Biochemist: The target is a Roadblock/LAMTOR2 domain-containing protein from Nitrososphaerota incertae sedis.

Target sequence: MESEKYHKIYETIQNIDSKIRFITIIDYEGRLLFGGQKEGVSNYLKPDHQKESLRHAMDAWKLRDKFSNYIGKGKYAVVEYEKIKRISIPFEENKMIYLTTEVDADHQSIVNSILKLVE

Starting minibinder: MTPEERKQRNLRLLARLAREARARGVDLDDDQVGRIREVIAHGLPKIAADQALFYANFYEGTAAGEFFRELYRRLRQ

A model of the two together, with the target as the first chain:
């Protein structure tokens, strides 16, 4: 059952680092399949902007993927804002693990742990 | 109550809560409600409740958020 798999992935990622704020699995259209805001952490974006943000994360990934035939498959992307980091990691053929962290999170350690989980 | 009876009760509960919310003009995302319905139909009420709680927090402060929070509470019963 896909939902059981996503639930286990969500729980594992949630426990990697206390500075993770938001964890989702999204599809190729940027639609939220599972996950959301970590308990006790407020959301900076209102729902409509958050939906738009997820769609933009997938769209940006598709643009970067154009170069895969030349420089290899993209492994992850990190975009740092003043208040948070947005992290995108490809998952399965047509999905993405999308998460946000506090700006002072060790994003490389978090990414390495997630890449090992989803290999 | 058997697992099958609990599943059918939860499916009816979801359908009723969603119908009532929509009758009040609450804008519920059909895909999100459908994902919870699928999880309930597979006999996984705890996971369904967890997903409802995530949507409740996602929509915090809105009528949709109140729908998902009530669904979360009822799925735990």

Structural biologist: All structures and binding effects here are computed predictions, untested by experiment.

Biochemist: What happens with Asp29Gln and Asp50Gln in the binder?

Structural biologist: Loop residue Asp29 forms a salt bridge with target Lys51, while Asp50, on helix 3, hydrogen-bonds to target His7 near the like-charged Glu11. Predicted binding stays about the same, so the starting design stands. Gln50 hydrogen-bonds to both, but Gln29 gives up the bridge, so the effects may cancel.

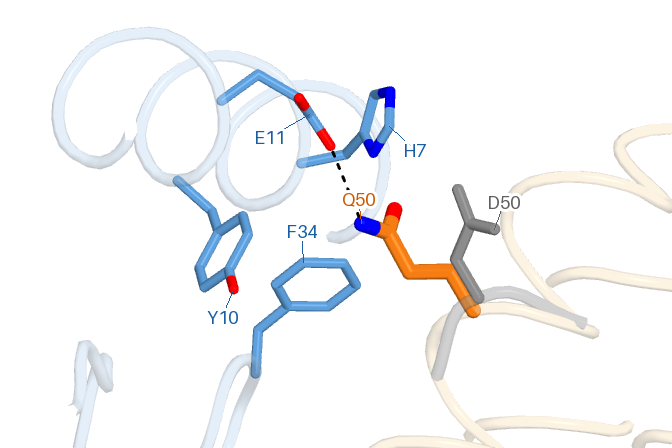
Asp50Gln near target His7 and Glu11, with the old side chain gray, the new one orange and target residues blue. Only one of the repeated predictions is pictured each time, with dashes for its possible hydrogen bonds; the text goes by what most predictions agree on, which may be fewer bonds.

Biochemist: What about Val39Thr?

Structural biologist: Val39, on helix 2, grazes target Met1 and Ser3. The modelled interaction is essentially unchanged, and the swap is set aside. Threonine adds a hydrogen bond to Ser3, perhaps only repaying the cost of taking its hydroxyl out of water.

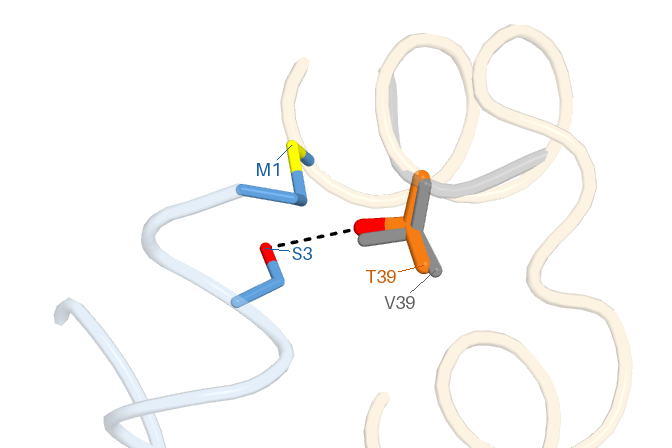
Val39Thr beside target Met1 and Ser3.

Biochemist: And Val39Thr together with Leu44Phe?

Structural biologist: Val39 lies by target Ser3, and loop residue Leu44 rests against target Glu4. This design is expected to be a weaker binder, though its placement is too uncertain to read contacts from. Since Val39Thr alone is neutral, suspicion falls on the bulky phenylalanine.

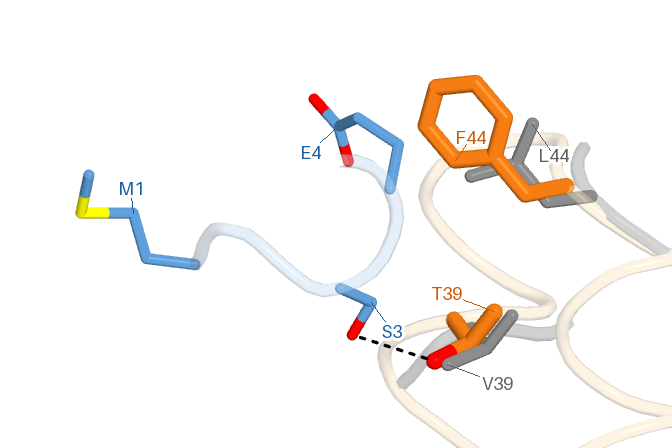
Leu44Phe and Val39Thr with target Met1, Ser3 and Glu4.

Biochemist: How does Leu44Arg fare?

Structural biologist: Replacing the leucine against target Glu4 leaves predicted binding much as it was, so leucine stays. Arginine forms a salt bridge with Glu4, but exposed charge pairs often gain little over contact with water.

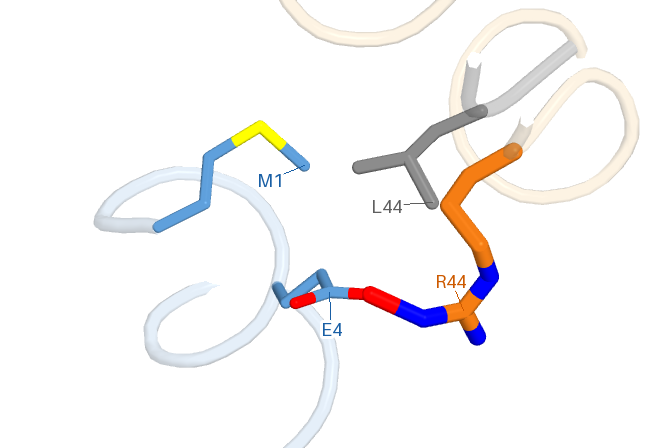
Leu44Arg near target Met1 and Glu4.

Biochemist: Suppose Val39Thr comes with Asp50Val.

Structural biologist: These replace the valine by target Ser3 and the aspartate bonded to target His7. The modelled interface improves, making this the best design so far. Thr39 hydrogen-bonds to Ser3, and Val50 brushes target His7 and Phe34. Because Val39Thr alone changes little, Asp50Val or the pairing seems responsible, possibly by removing repulsion from target Glu11.

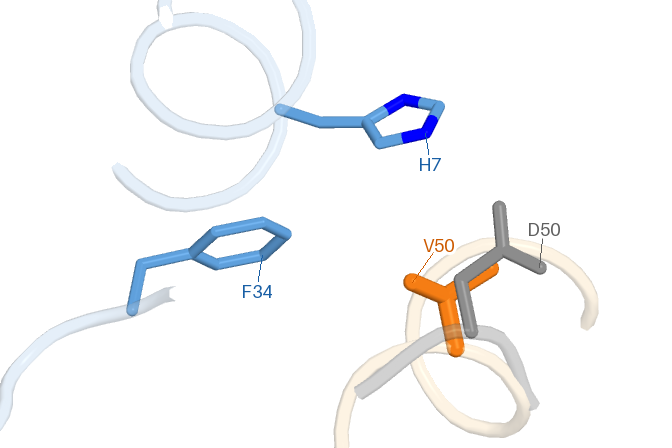
Asp50Val beside target His7 and Phe34.

Biochemist: From there, what do Asp29Ile and Arg35Lys do?

Structural biologist: Asp29 now only skims target Lys51, and Arg35, on helix 2, lies against target Leu33. Predicted binding is weaker. Ile29 finds no lasting partner, while Lys35 still reaches Leu33. Losing either the negative charge or arginine's broad tip could matter.

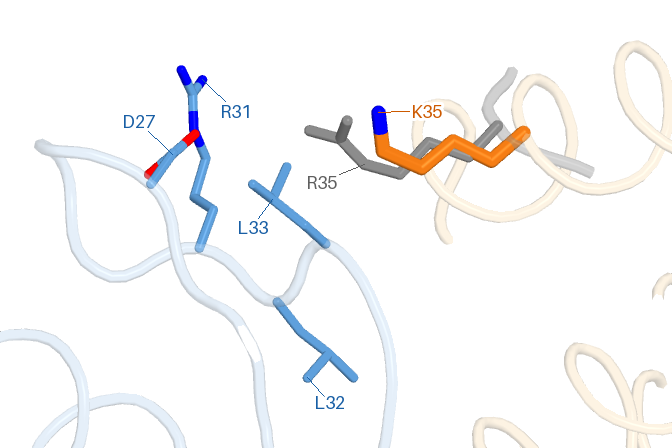
Arg35Lys near target Leu32 and Leu33.

Biochemist: And Thr39Gln?

Structural biologist: Thr39 hydrogen-bonds to target Ser3. With glutamine, the modelled interaction gets weaker. The bond survives, so contacts don't explain the loss; a longer, flexible side chain may cost more to hold still.

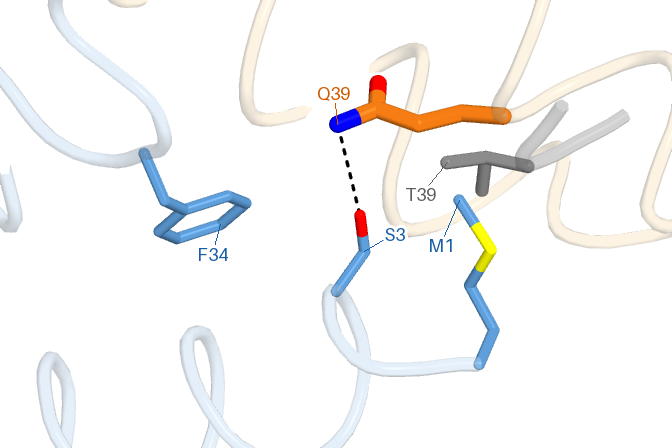
Thr39Gln with target Met1, Ser3 and Phe34.

Biochemist: What about Thr39Met with Phe54Trp?

Structural biologist: Thr39 bonds to target Ser3, and Phe54, on helix 3, covers target Tyr10, Phe34 and Gly35. The modelled interface deteriorates. Methionine trades the hydrogen bond for contact with Ser3 and Phe34, while tryptophan covers the same patch as before. Either may be too bulky.

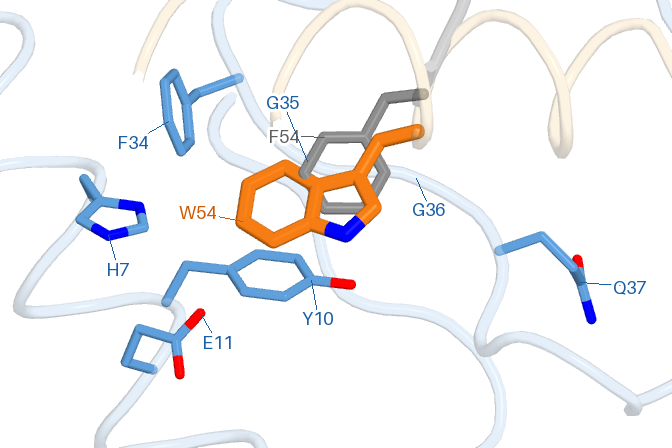
Phe54Trp over target Tyr10, Phe34 and Gly35.

Biochemist: How about Asp31Gln and Gln51Val?

Structural biologist: Asp31, on helix 2, forms a salt bridge with target Arg31; Gln51, on helix 3, leans on target Phe34. The design is predicted to bind more weakly. Val51 still meets Phe34, but Gln31 loses the bridge. That may be the cost, although binder Asp29 picks up Arg31 and the swaps can't be separated.

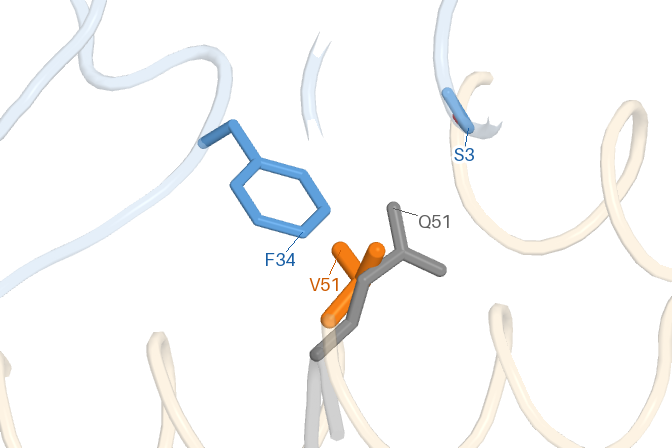
Gln51Val beside target Ser3 and Phe34.

Biochemist: What does Gln32Glu do?

Structural biologist: Gln32, on helix 2, has no consistent contact with the target. Predicted binding is stronger, and this becomes the best design so far. Glutamate forms a salt bridge with target Lys51. Since the side chain hardly changes size, the added charge is the likely reason.

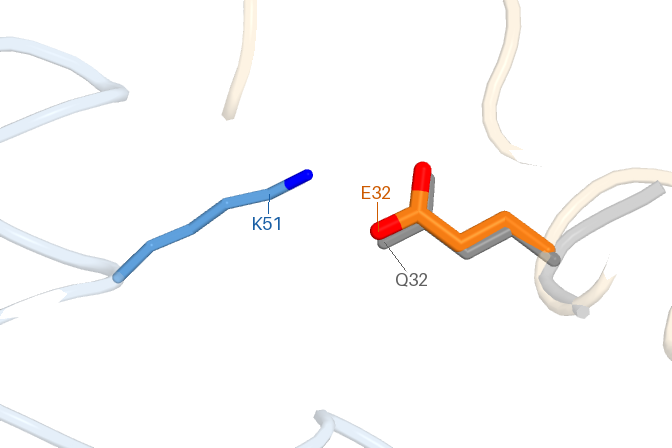
Gln32Glu near target Lys51.

Biochemist: And Arg35Glu with Ile47Glu?

Structural biologist: Arg35 hydrogen-bonds to the backbone of target Leu32 and lies along Leu33. Ile47, on helix 3, nestles against target Ser3, Glu4 and Phe34. The modelled interaction gets far weaker, and no reliable arrangement emerges. Plausibly Glu35 forfeits the backbone bond while Glu47 brings a like charge to Glu4.

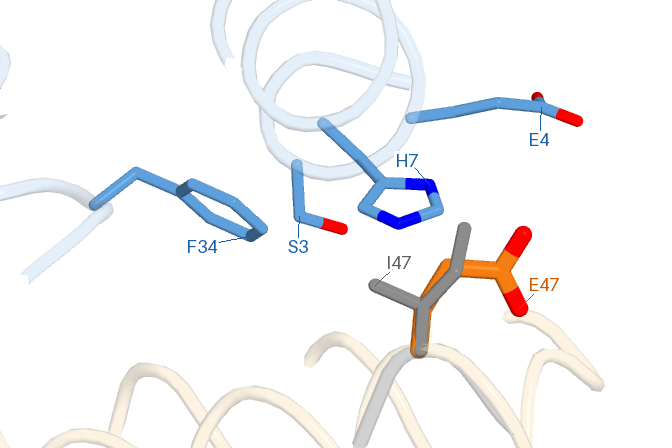
Ile47Glu, laid onto the earlier design's pose, with target Ser3, Glu4, His7 and Phe34.

Biochemist: What about Arg35Lys with Phe58Ala?

Structural biologist: Arg35 holds the target's Leu32 backbone, and Phe58, on helix 3, sits among target Phe22, Leu32, Pro47, Gln50 and Lys51. This is expected to be a much weaker binder, with no dependable placement. Alanine probably leaves that pocket empty, though lysine may share the blame.

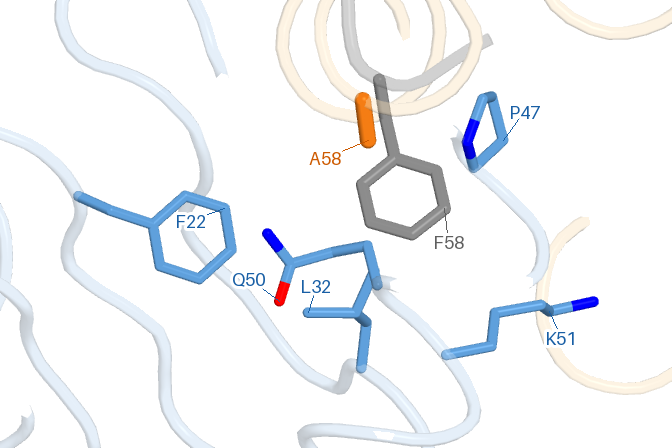
Phe58Ala among target Phe22, Leu32, Pro47, Gln50 and Lys51.

Biochemist: And Arg35Val alone?

Structural biologist: This replaces only the arginine that engages target Leu32 and Leu33. The modelled interface deteriorates sharply. Valine scarcely reaches either, and its side chain cannot donate a hydrogen bond, suggesting that arginine's length and backbone bond matter greatly.

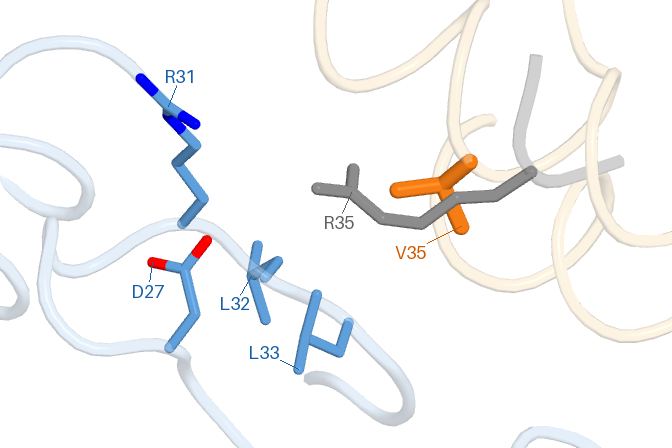
Arg35Val near target Leu32 and Leu33.

Biochemist: What happens with Glu38Gln?

Structural biologist: Glu38, on helix 2, touches target Met1. Predicted binding holds level, so glutamate stays. Glutamine makes the same contact, which apparently needs no charge.

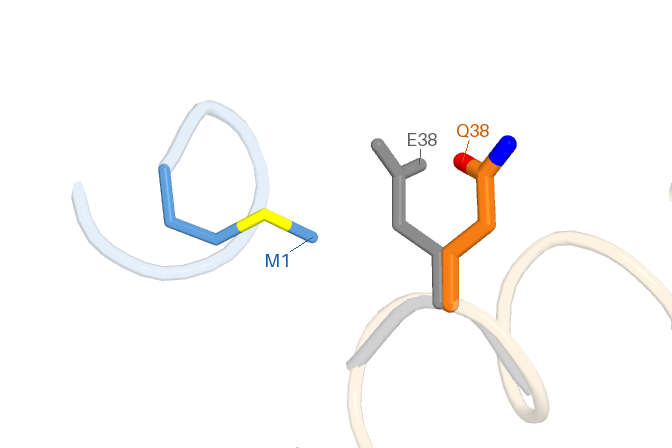
Glu38Gln beside target Met1.

Biochemist: How do Gln51Met and Tyr55Asn fare?

Structural biologist: Gln51 rests on target Phe34, and Tyr55, a helical turn along, hydrogen-bonds to the target's Leu32 backbone. The design is predicted to bind more tightly, and both swaps carry forward. Met51 stays on Phe34, while Asn55 has no regular partner. Nonpolar methionine may suit the aromatic ring better, but neither swap is seen alone.

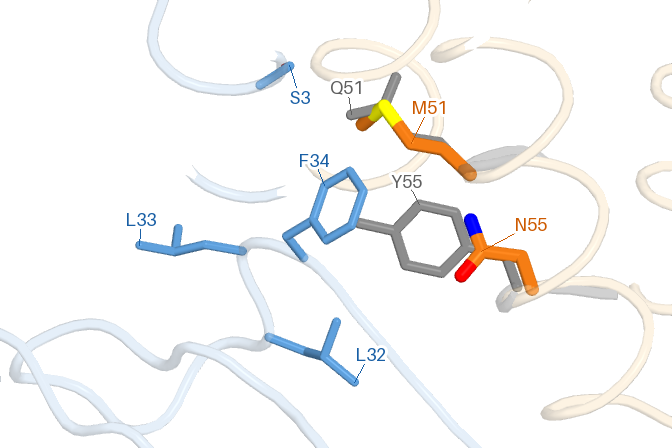
Gln51Met and Tyr55Asn with target Leu32 and Phe34.

Biochemist: What about His42Asn with Met51Gln?

Structural biologist: His42, on helix 2, contacts target Met1, and Met51 contacts target Phe34. Predicted binding is weaker. Both replacements keep those partners. The result fits a preference for methionine at binder position 51, though losing the histidine ring could also count.

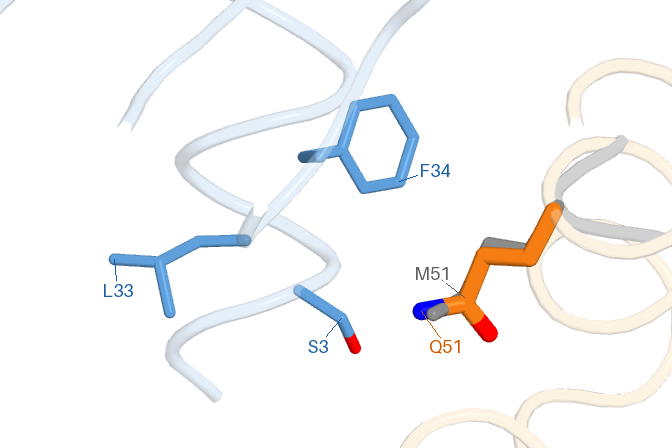
Met51Gln near target Ser3, Leu33 and Phe34.

Biochemist: And Thr39Ser?

Structural biologist: Thr39 both hydrogen-bonds to and presses against target Ser3. The modelled interaction gets weaker. Serine keeps the bond but loses the snug contact, and binder Phe58 slips off target Leu32. With valine matching threonine and glutamine falling short, a compact, branched shape seems more important than the bond.

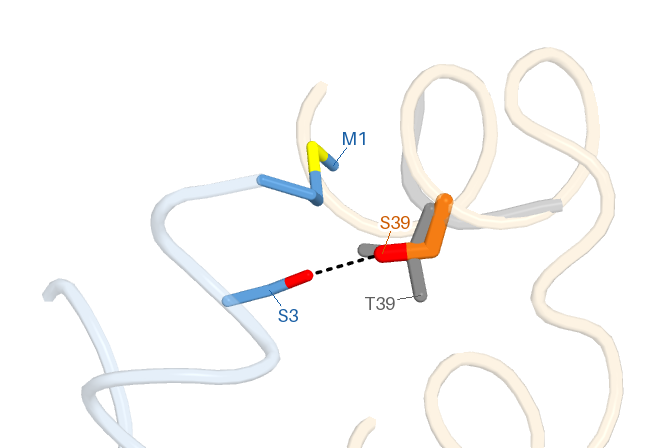
Thr39Ser beside target Met1 and Ser3.

Biochemist: What do Phe54Leu and Asn55His do?

Structural biologist: Phe54 spans target Tyr10, Phe34, Gly35 and Gly36, while Asn55 lacks a stable contact. The modelled interface improves, and both swaps are kept. Leu54 retains that patch except Gly36, and His55 grazes target Leu32. Binder Val50 now settles against target His7, and binder Phe58 against target Leu54. The helix may seat better, though either swap could be responsible.

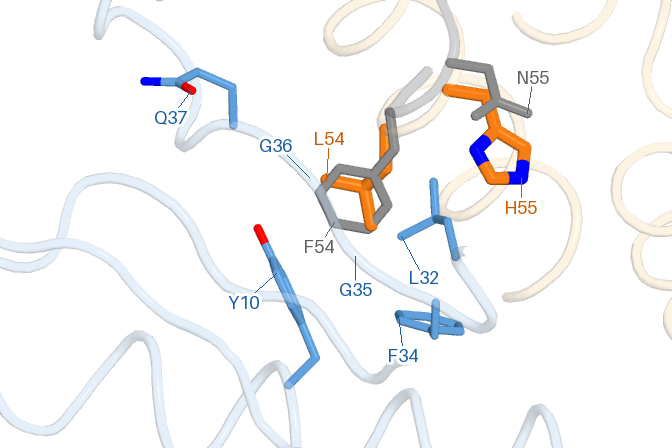
Phe54Leu and Asn55His with target Tyr10, Leu32, Phe34 and Gly35.

Biochemist: Which design comes out best overall?

Structural biologist: That one, which is expected to be a far stronger binder than the start and has a confidently modelled interface. It carries Gln32Glu, Val39Thr, Asp50Val, Gln51Met, Phe54Leu and Tyr55His.

Final sequence: MTPEERKQRNLRLLARLAREARARGVDLDDDEVGRIRETIAHGLPKIAAVMALLHANFYEGTAAGEFFRELYRRLRQ

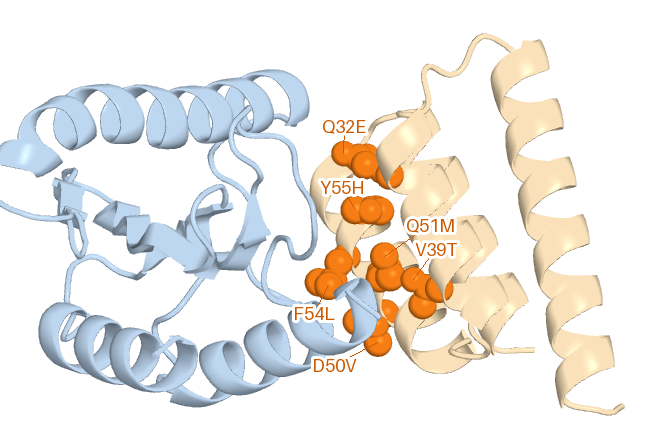
The final complex, with the target pale blue, the binder pale orange and side chains that differ from the start as orange spheres.

Biochemist: So what does this target want from a binder?

Structural biologist: The predictions favor a largely nonpolar face on binder helix 3: Ile47 and Val50 by target His7, Met51 and Leu54 around target Phe34, and the large ring of Phe58 in the pocket by target Phe22. Those preferences come from paired swaps, so each is tentative.

On binder helix 2, single swaps give firmer guidance. They favor Arg35 reaching the target's Leu32 backbone, a negative charge at position 32 facing target Lys51, and a small, branched residue at 39 beside target Ser3.

The predictions argue against shortening binder Arg35 and, less certainly, against shrinking Phe58, placing an acid at 47, or adding bulk at 39, 44 or 54. They favor close fit over simply adding polar contacts, since a new hydrogen bond or salt bridge can leave predicted binding unchanged.